# Shaping a nanobody against a helical thrips protein

The target was coiled-coil-helix-coiled-coil-helix domain-containing protein 7 from Thripinae, possibly a single domain of it.

Target sequence: MSAGNDQRGKSGSLLSEDVPCFKERQQSLACLDRNNYDYSKCEVAFENFKFCRQFWEQVRKHRKRLNIKPDMPGAEDRKEIFAFYKKTGKLPDFSQQAR

Starting nanobody sequence: QVQLVESGGGSVQAGGSLRLSCAASGSISSLLFTGWYRQAPGKQRELVAAITAGGNTKYADFVKGRFTISRDNAKNTVYLQMNSLKPEDTAVYYCKALSLSDDDSFETYLYWGQGTQVTVSS

The predicted pose of the binder on its target:
């Protein structure tokens, strides 16, 4: 995982928005900077980042079991999947994409 | 799991230098940040300097360019170079790190060392 492995602070050299939960990671780092690296003031941000990662790992595993490629959806597909989840409380039925 | 081992503390005359080391047993590139904190008797623990996994740094205002935090990924070690030391820098210095797990738990873990004493004589 190359998240946070940015040599000399060059953020543009990694395709950050292509990875799940990039925004949530950046929100956690912004909270730390704003709060002078007092971890205890950023637990909400860290929990949000954790839940985001857990959600997309669940999606990846489900799609892998169904042999859907790519198993981790690209950025645009992730927007659609999360929108469906917010509306219904459920993941979309990926079986229509299975081969 | 990350284990942190601190070294480099000791006694020095005012104007002198020390280099603190914080060696990690795991990869420090999986950390959100590593930070040095200090606590003098009767005072609250305060940030001295922090470095993120991406290499961004932050310093407390009292540092005023005297200290430099750096990271050596090959040695899994974060350093605090302390120059132009003053008696008011006398404190126990703590290394702390916030790590991301590499497994499916996606937990964050806070690790810290036992502290190392820095004493600056006038």
């Amino acid at each position: 995982m190359s998240a946070g492995n940015d040599q000399r602070g060059k953020s543009g050299s990694l395709l950050s928005e292509d990875v799940p939960c990039f925004k949530e990671r950046q929100q956690s780092l912004a909270c730390l900077d704003r709060n002078n690296y007092d971890y205890s003031k950023c637990e909400v941000a860290f929990e949000n980042f954790k839940f985001c990662r857990q959600f997309w790992e669940q999606v990846r595993k489900h799609r892998k079991r169904l042999n859907i490629k790519p198993d981790m959806p690209g950025a645009e597909d992730r927007k659609e999947i999360f929108a469906f989840y917010k509306k219904t409380g459920k993941l979309p039925d990926f079986s229509q994409q299975a081969r | 799991q990350v284990q942190l081992v601190e070294s480099g503390g000791g006694s020095v005359q005012a104007g002198g230098s020390l280099r603190l080391s914080c060696a990690a047993s795991g990869s420090i590139s999986s950390l959100l940040f590593t930070g040095w904190y200090r606590q003098a008797p009767g005072k609250q623990r305060e940030l001295v300097a922090a470095i993120t996994a991406g290499g961004n740094t932050k310093y407390a205002d009292f540092v005023k360019g005297r200290f430099t935090i750096s990271r050596d990924n090959a040695k899994n070690t974060v350093y605090l170079q302390m120059n132009s030391l003053k008696p008011e820098d006398t404190a126990v210095y703590y290394c702390k790190a916030l790590s991301l797990s590499d497994d499916d738990s996606f937990e964050t873990y806070l690790y810290w060392g036992q502290g190392t004493q820095v004493t600056v004589s006038s």

The site was largely helical, combining a hydrophobic patch (target L29, L32, Y39, F46 and F49), a polar stretch (K50, R53, Q54, E57 and K61) and a loop bearing N36 and Y37. All structures and outcomes here were computed, and none was checked by experiment.

Residues are numbered sequentially along each chain, without an antibody numbering scheme. Every substitution was made in the binder, on the best design so far, called the parent sequence.

## Mutant 1

D104E + T108A + L110E, all in CDR3, was expected to improve binding. The longer E104 kept the salt bridge to target K61 and added packing against K61 and E57. A108 traded a hydrogen bond to target Y39 for packing on Y39 and F46, while position 110, previously without a steady partner, also reached Y39.

Elsewhere, binder K96 gained a hydrogen bond to the target Y37 backbone, and binder K58 lost its salt bridge to target D33. Fuller coverage of the aromatic patch may have outweighed the losses. All three substitutions entered the parent sequence.

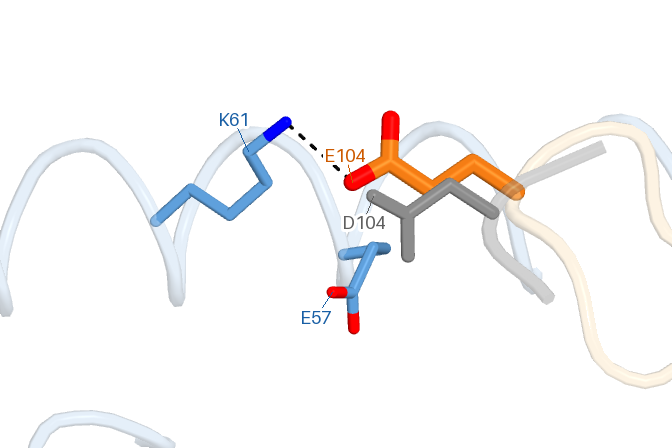
D104E beside target E57 and K61, with the old side chain gray, the new one orange and target residues blue. Each close-up shows one of several predicted models, with close polar atoms joined by dashes; the text counts only contacts that most of the models share.

## Mutant 2

The predicted grip of the L32T + L98Y + E107S mutant loosened sharply, and it had no reliable pose. Binder L32 in CDR1 had rested on target F46, and L98 in CDR3 on Y39 and F46. Threonine offered less hydrophobic surface, tyrosine may have crowded the patch, and serine gave up the salt bridge to target K50.

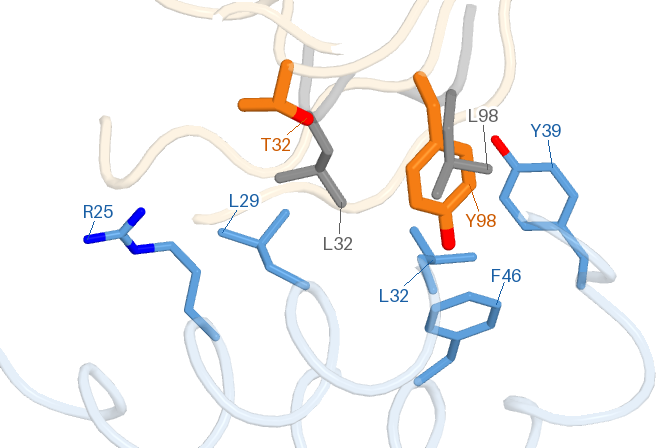
L98Y and L32T near target L29, Y39 and F46.

## Mutant 3

With F33M + K96V + S105Q, the modelled binder appeared to bind far less tightly, and its position became uncertain. Binder F33 in CDR1 had packed against target L32 and Y37, where flexible methionine may be a poor stand-in for a ring. In CDR3, valine could not reproduce K96's hydrogen bond to the target backbone. S105 had bonded to target Q54 through its backbone, leaving glutamine's effect unclear.

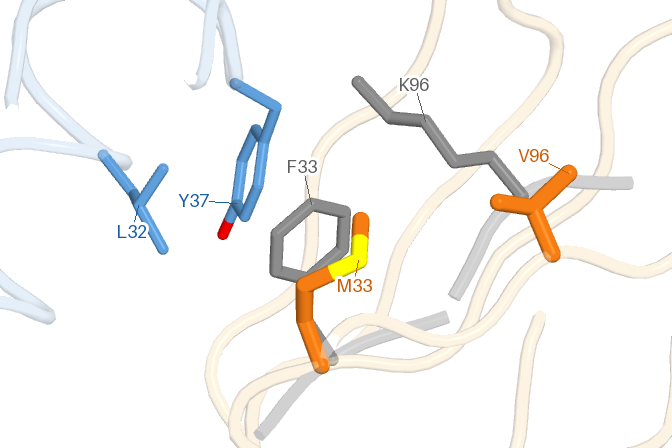
F33M and K96V with target L32 and Y37.

## Mutant 4

According to the prediction, the F33L + F106E mutant bound far worse than the parent sequence, with no trustworthy placement. Both substitutions removed aromatic rings. F106 in CDR3 had lain across target R53, Q54 and E57, whose side chains offer nonpolar stems despite their polar tips. Glutamate would cover these poorly and might repel E57.

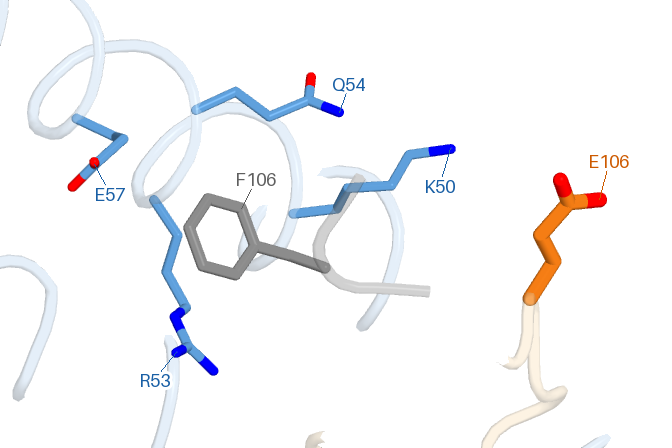
F106E overlaid on the parent's pose, with target R53, Q54 and E57.

## Mutant 5

The model suggested that F106G + A108P greatly diminished binding, and it settled on no convincing complex. Glycine erased the side chain covering target R53, Q54 and E57. Proline may have distorted CDR3 where A108 had fitted against target Y39 and F46.

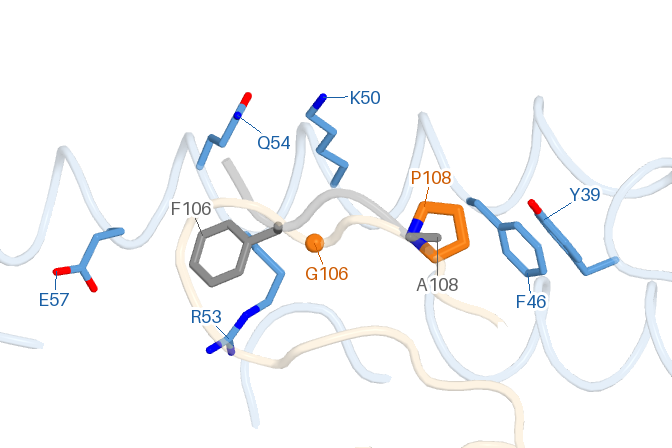
F106G and A108P with target Y39, F46, R53, Q54 and E57.

## Mutant 6

Bearing L98N + L100M + F106K, the binder was predicted to bind much less strongly and could not be placed reliably. Asparagine brought a polar amide to target Y39 and F46, methionine replaced the CDR3 leucine touching F49, and lysine risked repulsion from R53. Their individual costs could not be separated.

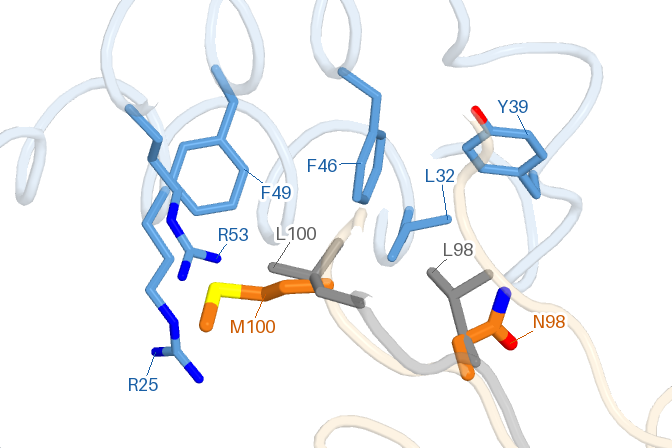
L100M and L98N overlaid on the parent's pose, near target Y39, F46 and F49.

## Mutant 7

L100F + A108G was expected to weaken binding severely, leaving no dependable pose. Phenylalanine stayed hydrophobic but may have been too bulky beside target F49. Glycine removed the methyl group that had met target Y39 and F46, and probably made the loop floppier.

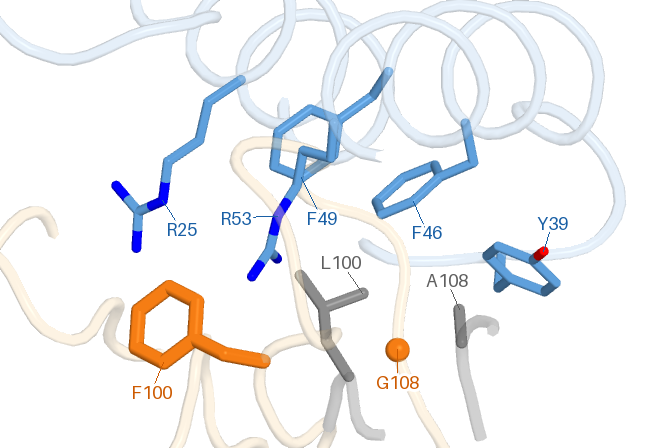
L100F and A108G overlaid on the parent's pose, near target Y39, F46 and F49.

## Mutant 8

The computed grip of the L98D + E107D + A108S mutant slackened drastically, and its docking was unresolved. Two nonpolar contacts with target Y39 and F46 became charged or polar, and burying aspartate without a partner is usually costly. The shorter acid at 107 may also have struggled to reach target K50.

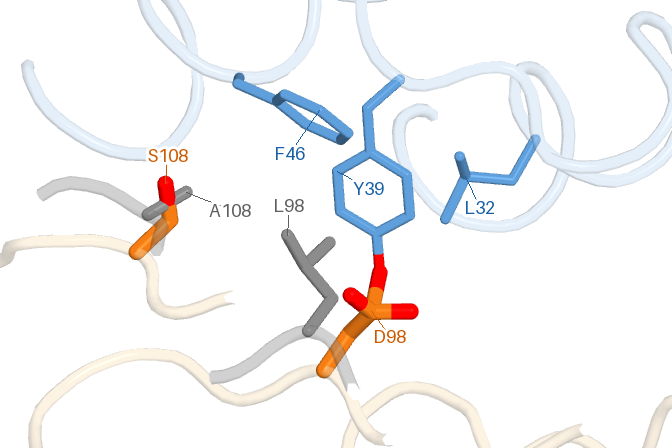
L98D and A108S beside target L32, Y39 and F46.

## Mutant 9

With E104D + F106S, the binder appeared much weaker in the model and lacked a credible pose. Aspartate at 104 had already paired with target K61 in the starting design, so the likelier cause was losing the F106 ring from target R53, Q54 and E57.

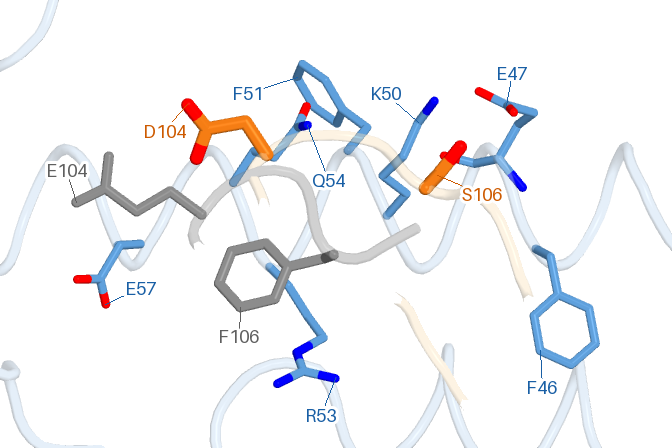
F106S and E104D overlaid on the parent's pose, with target K50, R53, Q54 and E57.

## Mutant 10

The N56R + E107N mutant was predicted to bind better than the parent sequence. E107 in CDR3 had formed a salt bridge with target K50 but sat near the like-charged E47. Neutral asparagine hydrogen-bonded to K50 without that repulsion.

Binder L32 also gained packing on target L29, and the F106 backbone bonded to target R53. Position 56 in CDR2 had no steady contact before or after, though an indirect contribution remained possible. Both substitutions were carried forward.

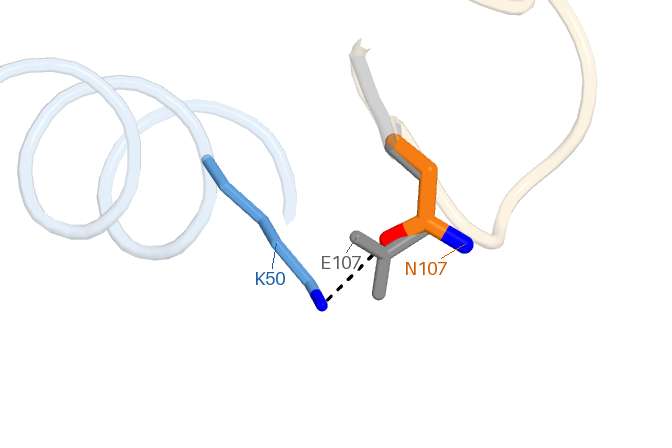
E107N beside target K50.

## Mutant 11

From what the model indicated, S30G + N107E likely reduced binding by a wide margin. Glutamate restored the salt bridge to target K50, but the F106 backbone lost its bond to target R53. Position 30 in CDR1 had no steady contact with either residue. Glycine may have loosened that loop, since the contacts alone hardly explained so large a drop.

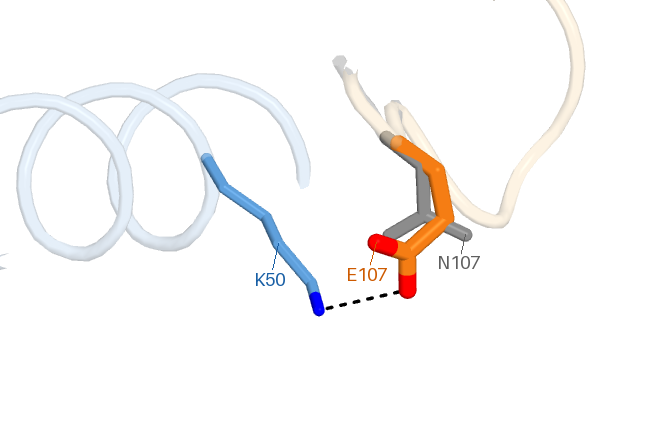
N107E next to target K50.

## Mutant 12

Carrying L31I + S105D, the binder was computed to bind more strongly. Position 31 in CDR1 still had no steady partner, and D105, like the serine before it, only grazed target K50 and Q54. Binder E104 even lost its packing on target K61. The contacts did not explain the gain, although loop shape or attraction to nearby positive charge might have contributed. This mutant became the parent sequence.

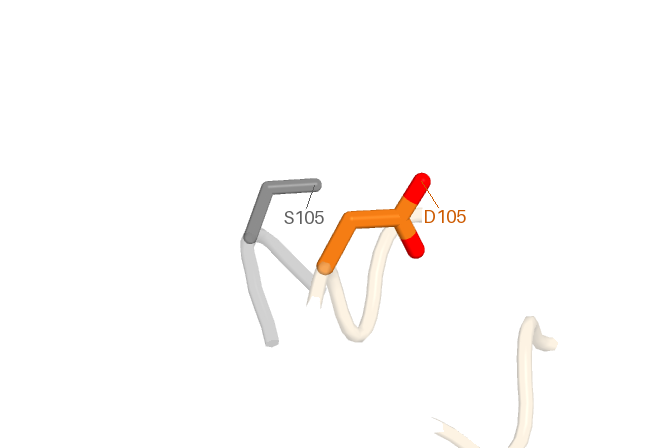
S105D, with no target residue near enough to be drawn.

## Mutant 13

L100Y + E110N was expected to impair binding heavily, and no firm pose emerged. L100 by now touched both target F46 and F49, where tyrosine's larger ring and hydroxyl may not have fitted. Shortening E110 could also have cost its packing on target Y39.

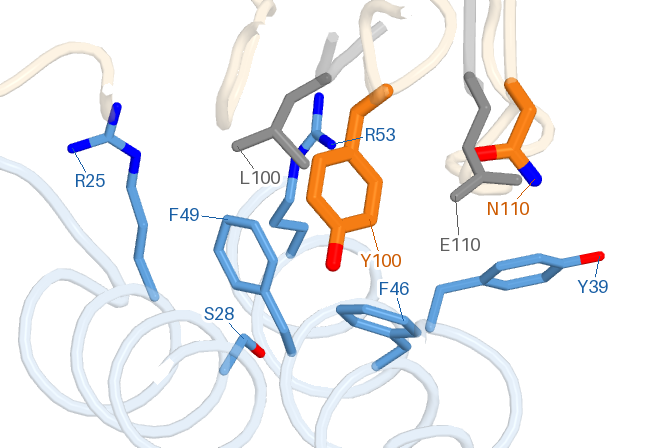
L100Y and E110N with target Y39, F46 and F49.

## Mutant 14

The predicted grip of the A53S + N107E mutant neither tightened nor loosened appreciably. S53 in CDR2 made a new hydrogen bond to target R25, where alanine had had no steady contact. E107 regained both the K50 salt bridge and its unfavorable proximity to target E47. These effects may have cancelled, and the result suggested that N107E alone did not account for mutant 11's drop. The parent sequence was retained.

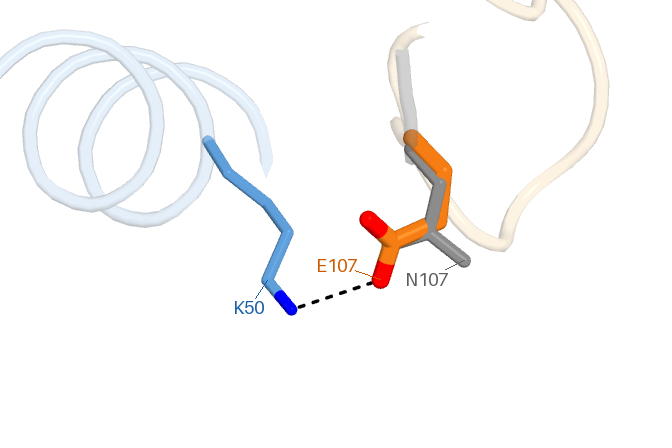
N107E shown with target K50.

## Mutant 15

With A50I + L98Y, the modelled binder seemed to hold far less tightly and found no convincing orientation. Both substitutions enlarged side chains already touching the target: A50 in CDR2 against target Y37, and L98 against Y39 and F46. Crowding was a plausible cause, as with L98Y in mutant 2.

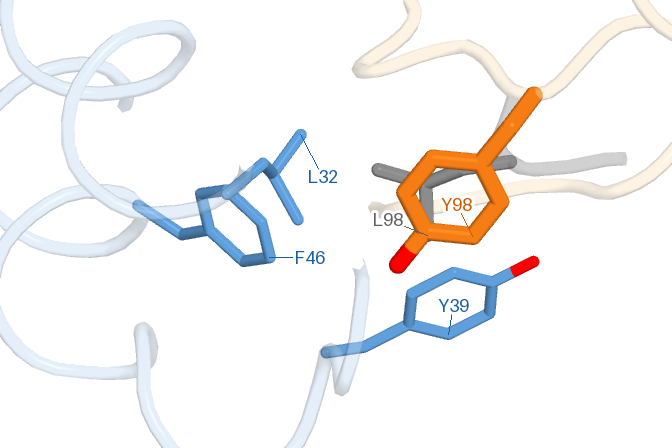
L98Y beside target L32, Y39 and F46.

## Mutant 16

The prediction put the F33V + L100N + N107D mutant far below the parent sequence, without a reliable complex. Valine shrank the contact with target L32 and Y37, asparagine brought polarity to target F46 and F49, and aspartate returned negative charge near target E47. Any of these could have contributed.

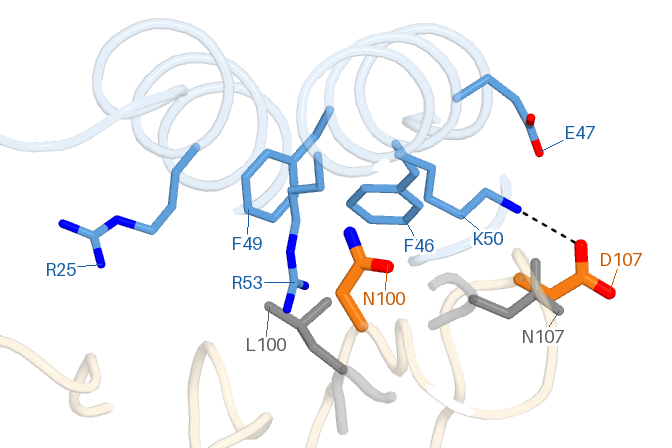
L100N and N107D with target F46, E47, F49 and K50.

## Mutant 17

By the model's account, K58R + F106Y likely diminished binding. R58 in CDR2 kept the bond to the target D33 backbone, adding a salt bridge to D33 and a hydrogen bond to N36. Y106 packed on target K50 instead of E57, retaining R53 and Q54.

Meanwhile, binder L32, framework L47 and L100 lost their packing on target L29, Y37 and F46, respectively. The new polar bonds apparently did not repay that loss.

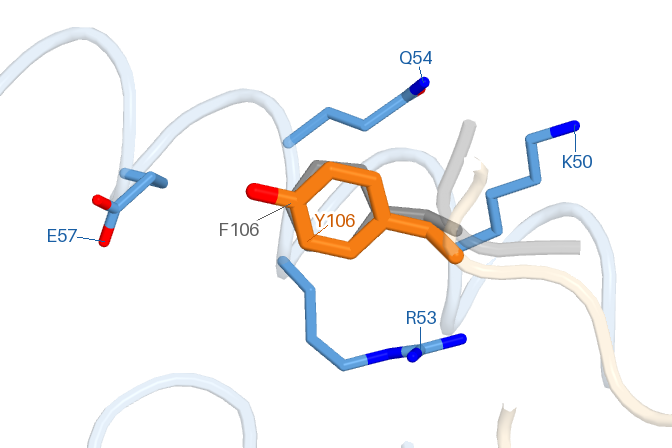
F106Y with target K50, R53, Q54 and E57.

## Mutant 18

Bearing K58H + F106W, the binder was predicted to bind far less strongly, with its pose in doubt. Histidine probably lacked lysine's reach to the target D33 backbone. Tryptophan stayed aromatic but may have been too large to lie properly along target R53, Q54 and E57.

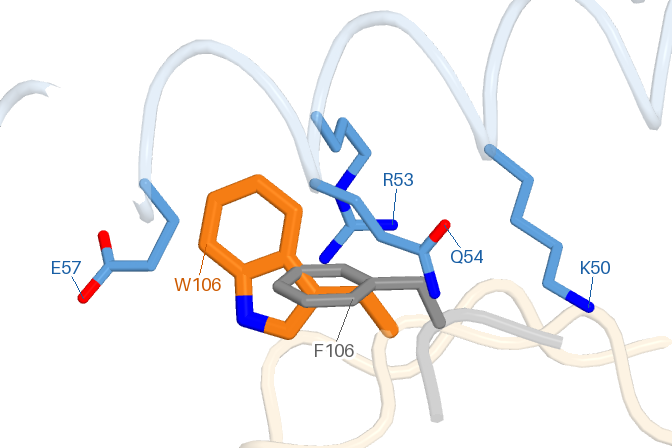
F106W with target K50, R53, Q54 and E57.

## Mutant 19

L32V + L98V was expected to weaken binding greatly and yielded no dependable placement. Binder L32 had reached target L29 and F46, and L98 had reached Y39 and F46. Valine is hydrophobic but shorter, so it may have left gaps on this patch.

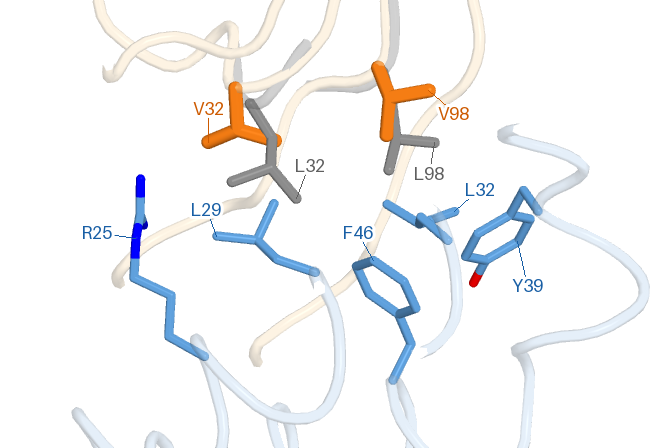
L32V and L98V overlaid on the parent's pose, near target L29, Y39 and F46.

## What the predictions favored

The best design was mutant 12, carrying L31I + N56R + D104E + S105D + E107N + T108A + L110E. It was predicted to bind far better than the starting nanobody, with moderate confidence in its interface.

Final sequence: QVQLVESGGGSVQAGGSLRLSCAASGSISSILFTGWYRQAPGKQRELVAAITAGGRTKYADFVKGRFTISRDNAKNTVYLQMNSLKPEDTAVYYCKALSLSDDEDFNAYEYWGQGTQVTVSS

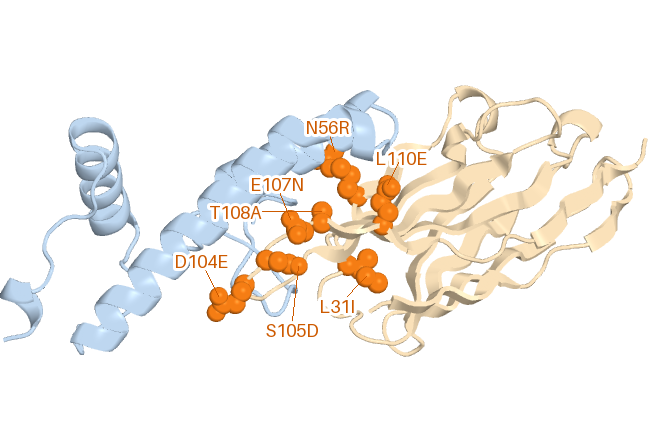
The final complex, with the target pale blue, the binder pale orange and side chains differing from the start as orange spheres.

Because substitutions always came in groups, these preferences remained inferences. The predictions favored closely fitted nonpolar side chains on the target's hydrophobic patch: leucines at binder positions 32, 98 and 100, and alanine at 108. They also favored phenylalanine at 33 against target L32 and Y37, and at 106 across target R53, Q54 and E57.

Around target Y37, the preferred binder kept L47 and a small A50 for packing, with K58 and K96 bonding to the target backbone. At the edges, it used glutamate at 104 for target K61, glutamate at 110 against target Y39, and a neutral asparagine at 107 for target K50.

The changes to avoid were shrinking, enlarging or adding polarity to the core side chains, and trading their packing for extra salt bridges. The predicted gains came with the central leucines and phenylalanines left intact and their surroundings adjusted.